# Fitting a minibinder to the helices of FliT

How does a small protein grip a helical surface where greasy side chains lie among charged ones? This site on the flagellar protein FliT, from Pseudomonadaceae, mixes leucines and valines with arginines and glutamates, and our 72-residue binder meets it with two helices.

The target sequence: MTLAVERIEQTRAALGTALADQDWEAVARLDLECRQHVDAAMLEPMDDDSDLKRSLEGLLMLYRQLVQEVTRQRENVAEEIIRVNRSHKGAKVYQLFG

The starting binder: PNETPEERGDRENYKGFFKLFTAGLGEEAREFPTSYDDMSLEEFLELLRRIKEFLQRWTAQLKRFAGLDPDQ

Predicted starting complex, target first:
Amino acid sequence: MTLAVERIEQTRAALGTALADQDWEAVARLDLECRQHVDAAMLEPMDDDSDLKRSLEGLLMLYRQLVQEVTRQRENVAEEIIRVNRSHKGAKVYQLFG
Amino acid sequence: PNETPEERGDRENYKGFFKLFTAGLGEEAREFPTSYDDMSLEEFLELLRRIKEFLQRWTAQLKRFAGLDPDQ
């Protein structure tokens, strides 16, 4: 296991914890670090990249969870917009969006 | 307005989300304000859409790096 793969694994573990805790400031900091470590790993010449690919598969699972969470947040915001628009029942809705 | 503590907590979570993924958006992050105080719900919905698109591109890139592309 190379240093680059170790950095990815450490960041993946921290990212998973931050996502589970909904600590969004930590998620974004770790996302930036994670992407930097992946970019560095992809630039390294490696005879055997099987450990790297396994680490990337683990990252893929986390990022799929993150996409699901962002999707849920968009749904929550969209529902709030609908609720606000219903509170303005009979209002000039096109002016609110125009 | 009479928002519940849960609604205020949701807004604070969305602001935290915003702060974070603007670093991941690169030059696109310049288009978003650095202040969260006046962000409308519609602006926040658009931010989340851009964050989702960014994450989906990154996920596709990770899938390619890991050799999990279908029908390759």

All structures and binding effects here are computed rather than measured, so they may be mistaken. Each variant mutates the parent sequence, meaning the best binder so far.

## 1. Positions 55 and 66

What would you expect glutamine in place of Leu55, with leucine in place of Ala66, to do to binding? Probably weaken it greatly, the prediction says.

In the binder's second helix, Leu55 rests against FliT's Tyr63, Leu66 and Val67, and Ala66 against FliT's Leu56. The variant has no reliable bound structure. A polar amide may suit that greasy patch poorly, though either mutation could be responsible.

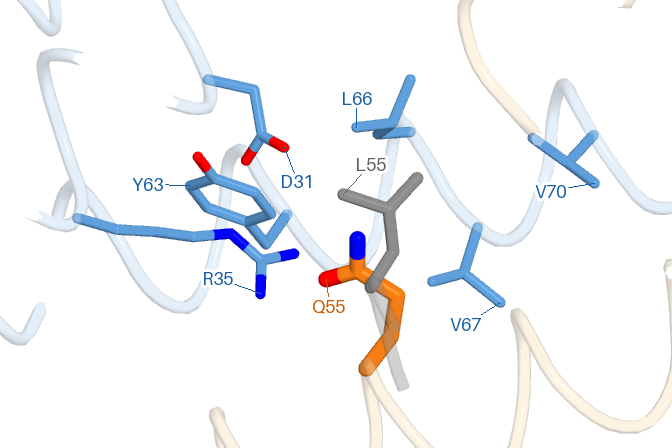
Glutamine (orange) in place of Leu55 (gray), with target residues including Tyr63, Leu66 and Val67 in blue. In every panel, a dashed line is a polar contact in that particular model; a bond that most other predictions lack is treated as absent in the text.

## 2. Position 51

With arginine in place of Ile51, does predicted binding go down? Yes, steeply.

Ile51 leans on FliT's Val70. The variant cannot be placed with confidence, but a likely cause is that arginine brings a charge onto a nonpolar surface that cannot compensate for the water it sheds.

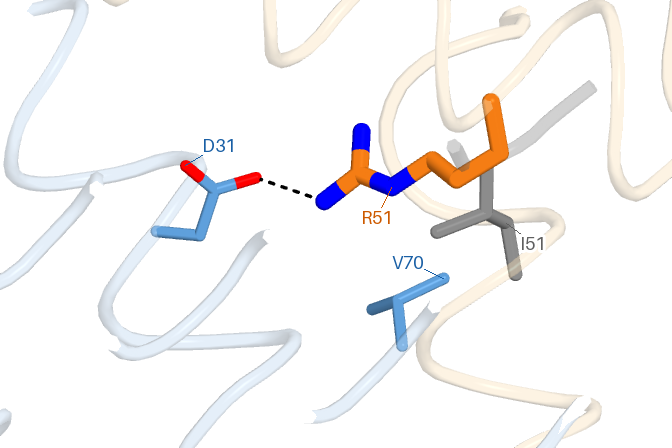
Arginine in place of Ile51, with FliT's Asp31 and Val70.

## 3. Positions 20, 51 and 55

Do methionine in place of Leu20, tryptophan in place of Ile51 and lysine in place of Leu55 weaken or strengthen binding? They are predicted to weaken it sharply.

Leu20 meets FliT's Glu25 and Ala28, while the other two cover the stretch from FliT's Tyr63 to Val70. No trustworthy complex emerges. Lysine's charge is a plausible culprit, but the effects cannot be separated.

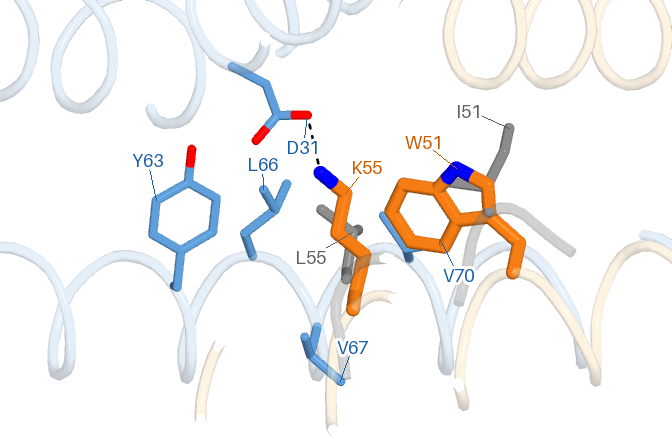
Lysine in place of Leu55 and tryptophan in place of Ile51, with FliT's Tyr63, Leu66, Val67 and Val70.

## 4. Position 58

Would you say valine in place of Trp58 hurts or helps? It hurts predicted binding.

Tryptophan's broad rings span FliT's Arg35, Val38 and Tyr63. Valine is probably too short to bridge them, although the variant's placement is uncertain.

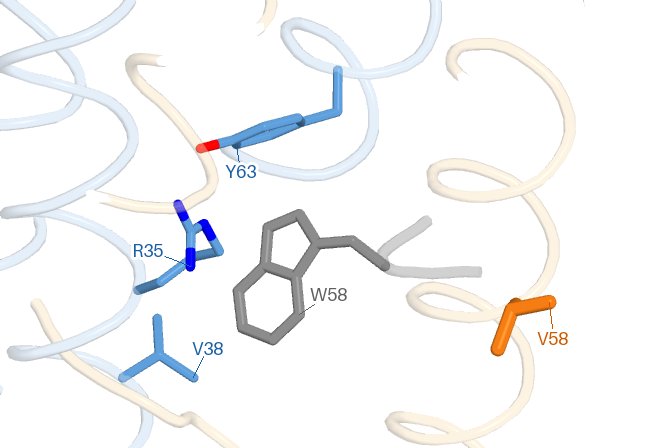
Valine in place of Trp58, overlaid on the parent's pose, with FliT's Arg35, Val38 and Tyr63.

## 5. Positions 51, 58 and 65

What should leucine in place of Ile51, glutamine in place of Trp58 and proline in place of Phe65 do? They are expected to weaken binding severely.

Two aromatic side chains go, including Phe65, which lies against FliT's Val38 and Met42. Proline also tends to break helices. Either might explain the result, but there is no dependable pose to inspect.

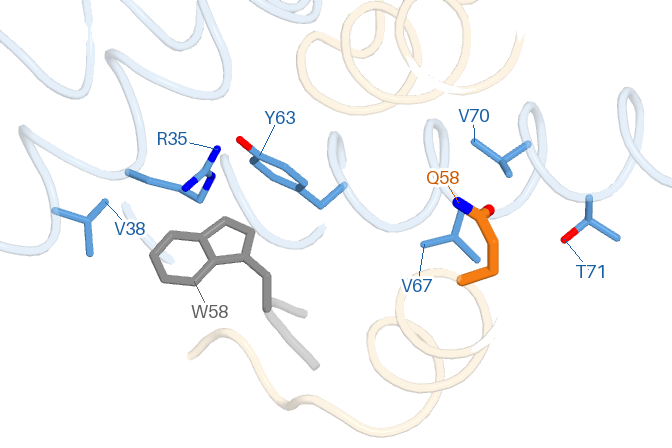
Glutamine in place of Trp58, overlaid on the parent's pose, with target residues including Arg35, Val38 and Tyr63.

## 6. Positions 7 and 20

Does binding fall with aspartate in place of Glu7 and valine in place of Leu20? Yes, it is predicted to fall.

In the first helix, Glu7 forms a salt bridge with FliT's Arg83, and Leu20 touches FliT's Glu25 and Ala28. Both replacements are shorter and may not reach these partners, though the new arrangement is unresolved.

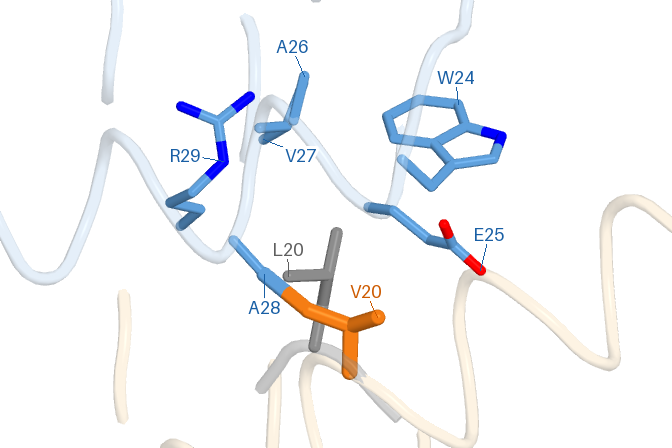
Valine in place of Leu20, with FliT's Trp24 through Arg29.

## 7. Position 19

Does glutamate in place of Lys19 weaken or strengthen binding? It weakens it in the prediction.

Lys19 pairs with FliT's Glu25. Reversing its charge presumably turns attraction into repulsion, though no firm pose confirms this.

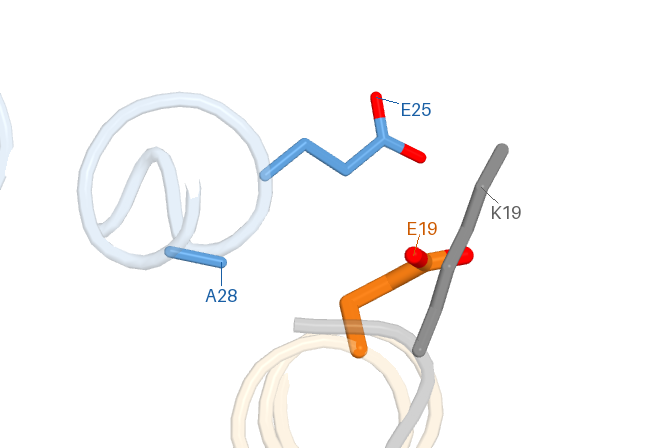
Glutamate in place of Lys19, with FliT's Glu25 and Ala28.

## 8. Positions 13 and 66

Do aspartate in place of Asn13 and glycine in place of Ala66 hurt or help? They hurt predicted binding badly.

Asn13 only grazes FliT's Trp24, and Ala66 sits on FliT's Leu56. These modest contacts hardly explain so large a loss, and the variant's own are uncertain. Glycine may loosen the helix.

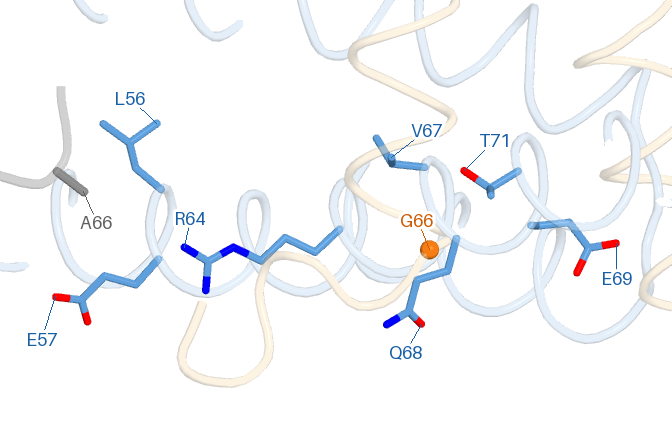
Glycine in place of Ala66, overlaid on the parent's pose, with target residues including Leu56 and Glu57.

## 9. Position 49

What would you expect from glutamate in place of Arg49? Probably stronger binding, according to the calculation.

Arg49 lies against FliT's Arg74, positive beside positive. Glutamate keeps that packing and adds a salt bridge, which apparently outweighs two losses: Leu48's contact with FliT's Val70 and Lys52's hydrogen bond to FliT's Thr71. This variant becomes the parent sequence.

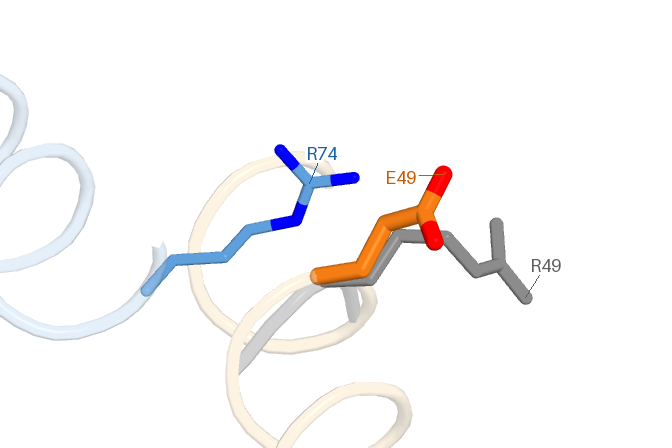
Glutamate in place of Arg49, with FliT's Arg74.

## 10. Positions 23, 62 and 66

With leucine in place of Ala23, lysine in place of Leu62 and threonine in place of Ala66, does predicted binding drop? Yes, a long way.

Both alanines only brush the target in this parent, whereas Leu62 nestles against FliT's Leu59 and Tyr63. Burying lysine there could be costly, but with three mutations and no convincing complex, that remains an inference.

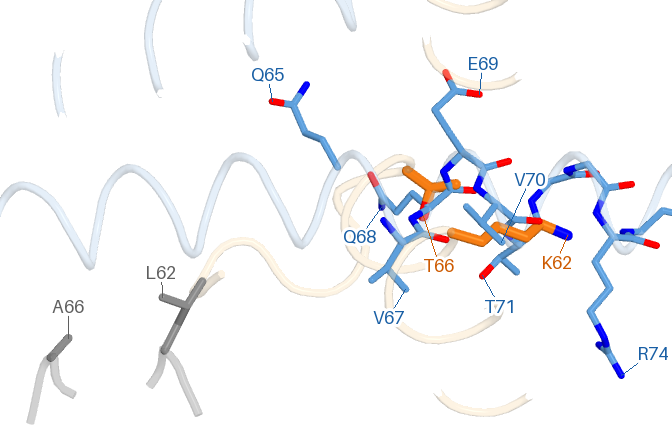
Lysine in place of Leu62 and threonine in place of Ala66, overlaid on the parent's pose, with FliT's Gln65 and Val67 through Glu75.

## 11. Positions 10 and 66

Do asparagine in place of Asp10 and glutamine in place of Ala66 weaken or strengthen binding? They weaken it, as modelled.

Asp10 has no lasting partner, while Asn10 hydrogen-bonds to FliT's Glu80. Gln66 bonds to the backbone of FliT's Lys53 and presses on its Leu56 and Glu57, all of which alanine merely skims. These added contacts leave the decline unexplained.

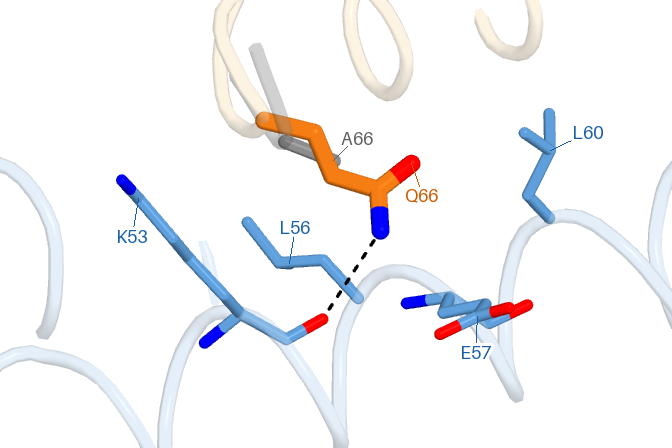
Glutamine in place of Ala66, with FliT's Lys53, Leu56, Glu57 and Leu60.

## 12. Positions 51, 59 and 68

Would you say phenylalanine in place of Ile51, isoleucine in place of Thr59 and valine in place of Leu68 hurt or help? They help predicted binding greatly.

Phe51 keeps FliT's Val70 and also reaches its Leu66. Ile59 extends threonine's contact with FliT's Leu60 to its Tyr63 and Arg64. Loop position 68 stays marginal. Fuller nonpolar packing seems the likeliest reason, although the first helix also gains contacts and no mutation is isolated. All three enter the parent sequence.

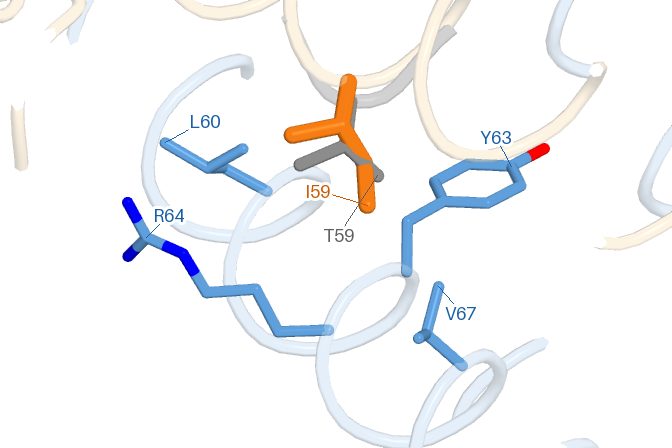
Isoleucine in place of Thr59, with FliT's Leu60, Tyr63, Arg64 and Val67.

## 13. Positions 14 and 72

What might alanine in place of Tyr14 and aspartate in place of Gln72 do? They are predicted to weaken binding greatly.

Tyr14 covers FliT's Val77, a contact alanine loses. At the binder's tail, Gln72's backbone hydrogen bond to FliT's Arg64 fades to a glancing touch. Either loss may matter.

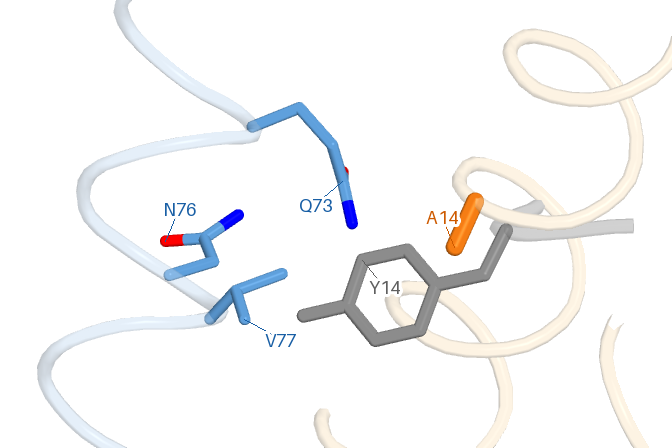
Alanine in place of Tyr14, with FliT's Gln73, Asn76 and Val77.

## 14. Positions 24 and 48

Does binding go down with histidine in place of Gly24 and glutamine in place of Leu48? Yes, the computed drop is large.

Gly24's backbone bonds to FliT's Arg35; histidine bonds to that arginine and FliT's Asp31. Leu48 lies across FliT's Val70, Gln73 and Arg74; glutamine loses the Gln73 contact but bonds to Val70's backbone. The new hydrogen bonds may not repay the cost of burying polar groups.

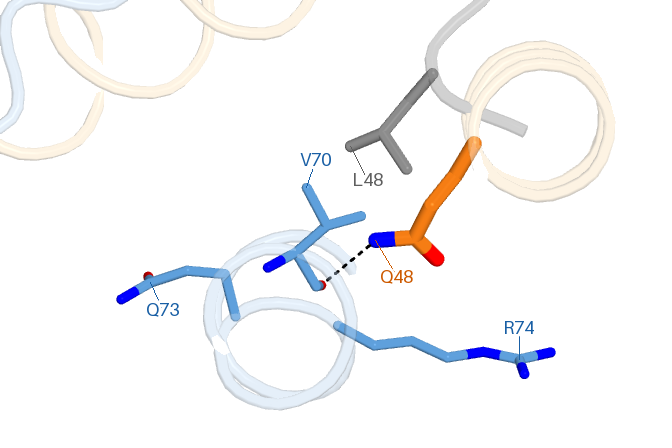
Glutamine in place of Leu48, with FliT's Val70, Gln73 and Arg74.

## 15. Positions 21, 44 and 45

Do tyrosine in place of Phe21, asparagine in place of Phe44 and phenylalanine in place of Leu45 weaken or strengthen binding? They weaken it markedly in the prediction.

Position 21 lets go of FliT's Val70. Asn44 still meets FliT's Val77, but with a smaller, polar group. Phe45 keeps FliT's Arg74 while trading its Val77 and Ile81 for Ala78. Together they probably thin the hydrophobic cover.

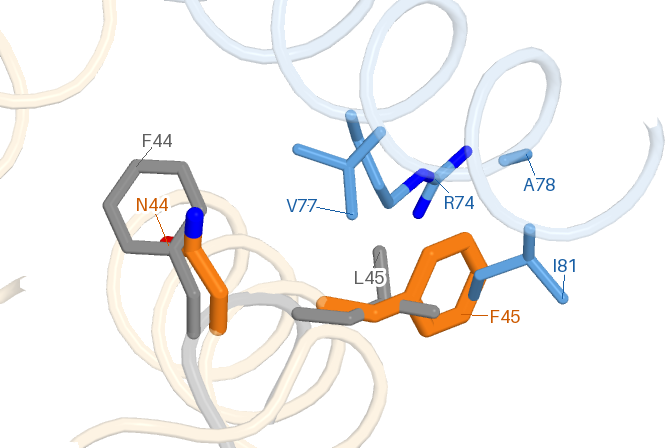
Phenylalanine in place of Leu45 and asparagine in place of Phe44, with FliT's Arg74, Val77, Ala78 and Ile81.

## 16. Positions 52 and 62

Do glutamate in place of Lys52 and glycine in place of Leu62 hurt or help? They hurt modelled binding severely.

Glu52 retains lysine's hydrogen bond to FliT's Thr71 and gains a salt bridge to FliT's Arg74, but Glu49 loses its own. Glycine gives up Leu62's hold on FliT's Val38, Leu60 and Tyr63, plausibly leaving a cavity that an exchanged salt bridge cannot offset.

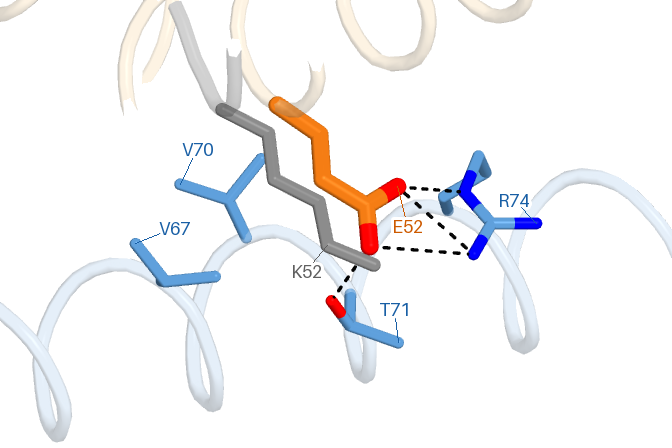
Glutamate in place of Lys52, with FliT's Val67, Val70, Thr71 and Arg74.

## 17. Positions 10 and 52

What would you expect of arginine in place of Asp10 and leucine in place of Lys52? They are predicted to strengthen binding.

Where aspartate has no steady partner, Arg10 forms a salt bridge with FliT's Glu80. Leu52 exchanges the hydrogen bond to FliT's Thr71 for packing against its Val67, Val70 and Arg74. Either the charge pairing or the packing may help, and both mutations join the parent sequence.

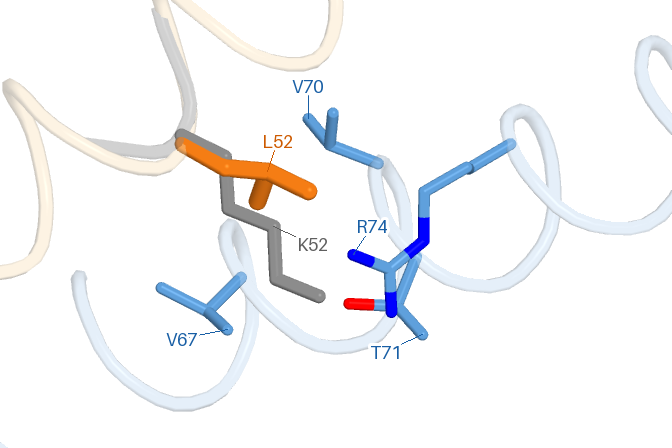
Leucine in place of Lys52, with FliT's Val67, Val70, Thr71 and Arg74.

## 18. Positions 20 and 59

With alanine in place of Leu20 and lysine in place of Ile59, does predicted binding decline? Yes, sharply.

Leu20 touches FliT's Val27 and Ala28, while alanine meets FliT's Trp24 instead. Lys59 keeps FliT's Leu60 but loses isoleucine's packing on its Tyr63 and Arg64, and sets a positive charge near that arginine. Reduced packing and repulsion may both contribute.

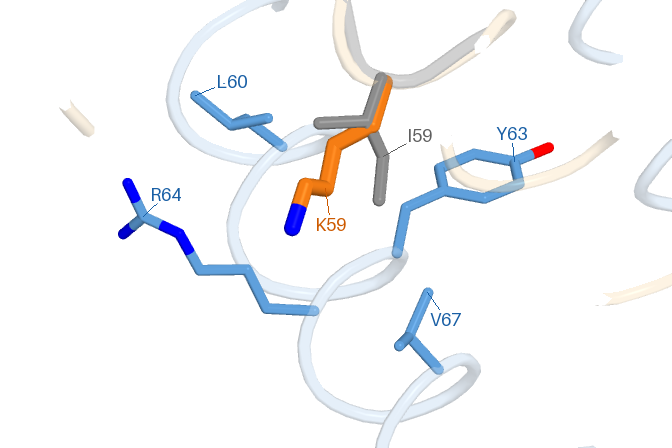
Lysine in place of Ile59, with FliT's Leu60, Tyr63, Arg64 and Val67.

## What FliT asks of a binder

The best design is variant 17, predicted to bind far better than the start. It carries Arg10, Glu49, Phe51, Leu52, Ile59 and Val68.

Its sequence: PNETPEERGRRENYKGFFKLFTAGLGEEAREFPTSYDDMSLEEFLELLERFLEFLQRWIAQLKRFAGVDPDQ

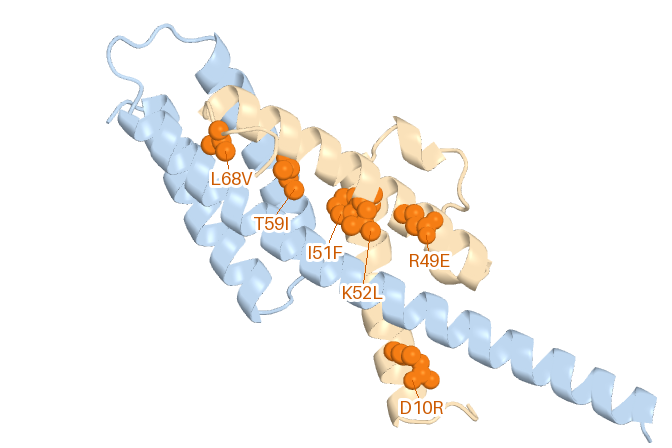
The final complex, with FliT pale blue, the binder pale orange and side chains that differ from the start as orange spheres.

The predictions favor a continuous nonpolar face on the binder's second helix. Leu41, Phe44 and Leu45 cover FliT's Val77 and Ile81; Leu48, Phe51, Leu52 and Leu55 surround its Val67 and Val70; and Trp58, Ile59, Leu62 and Phe65 cover its Val38, Leu60 and Tyr63. The binder's Tyr14, Phe17, Leu20 and Phe21 add packing from the first helix. Single mutations most directly support a large ring at 58 and a nonpolar side chain at 51.

Around that face, the predictions favor opposite charges: Lys19 for FliT's Glu25, Glu49 near its Arg74 and, less certainly, Arg10 for its Glu80. They disfavor variants that put polar groups into the nonpolar face, shrink its large side chains, bring like charges together or introduce glycine or proline into the second helix.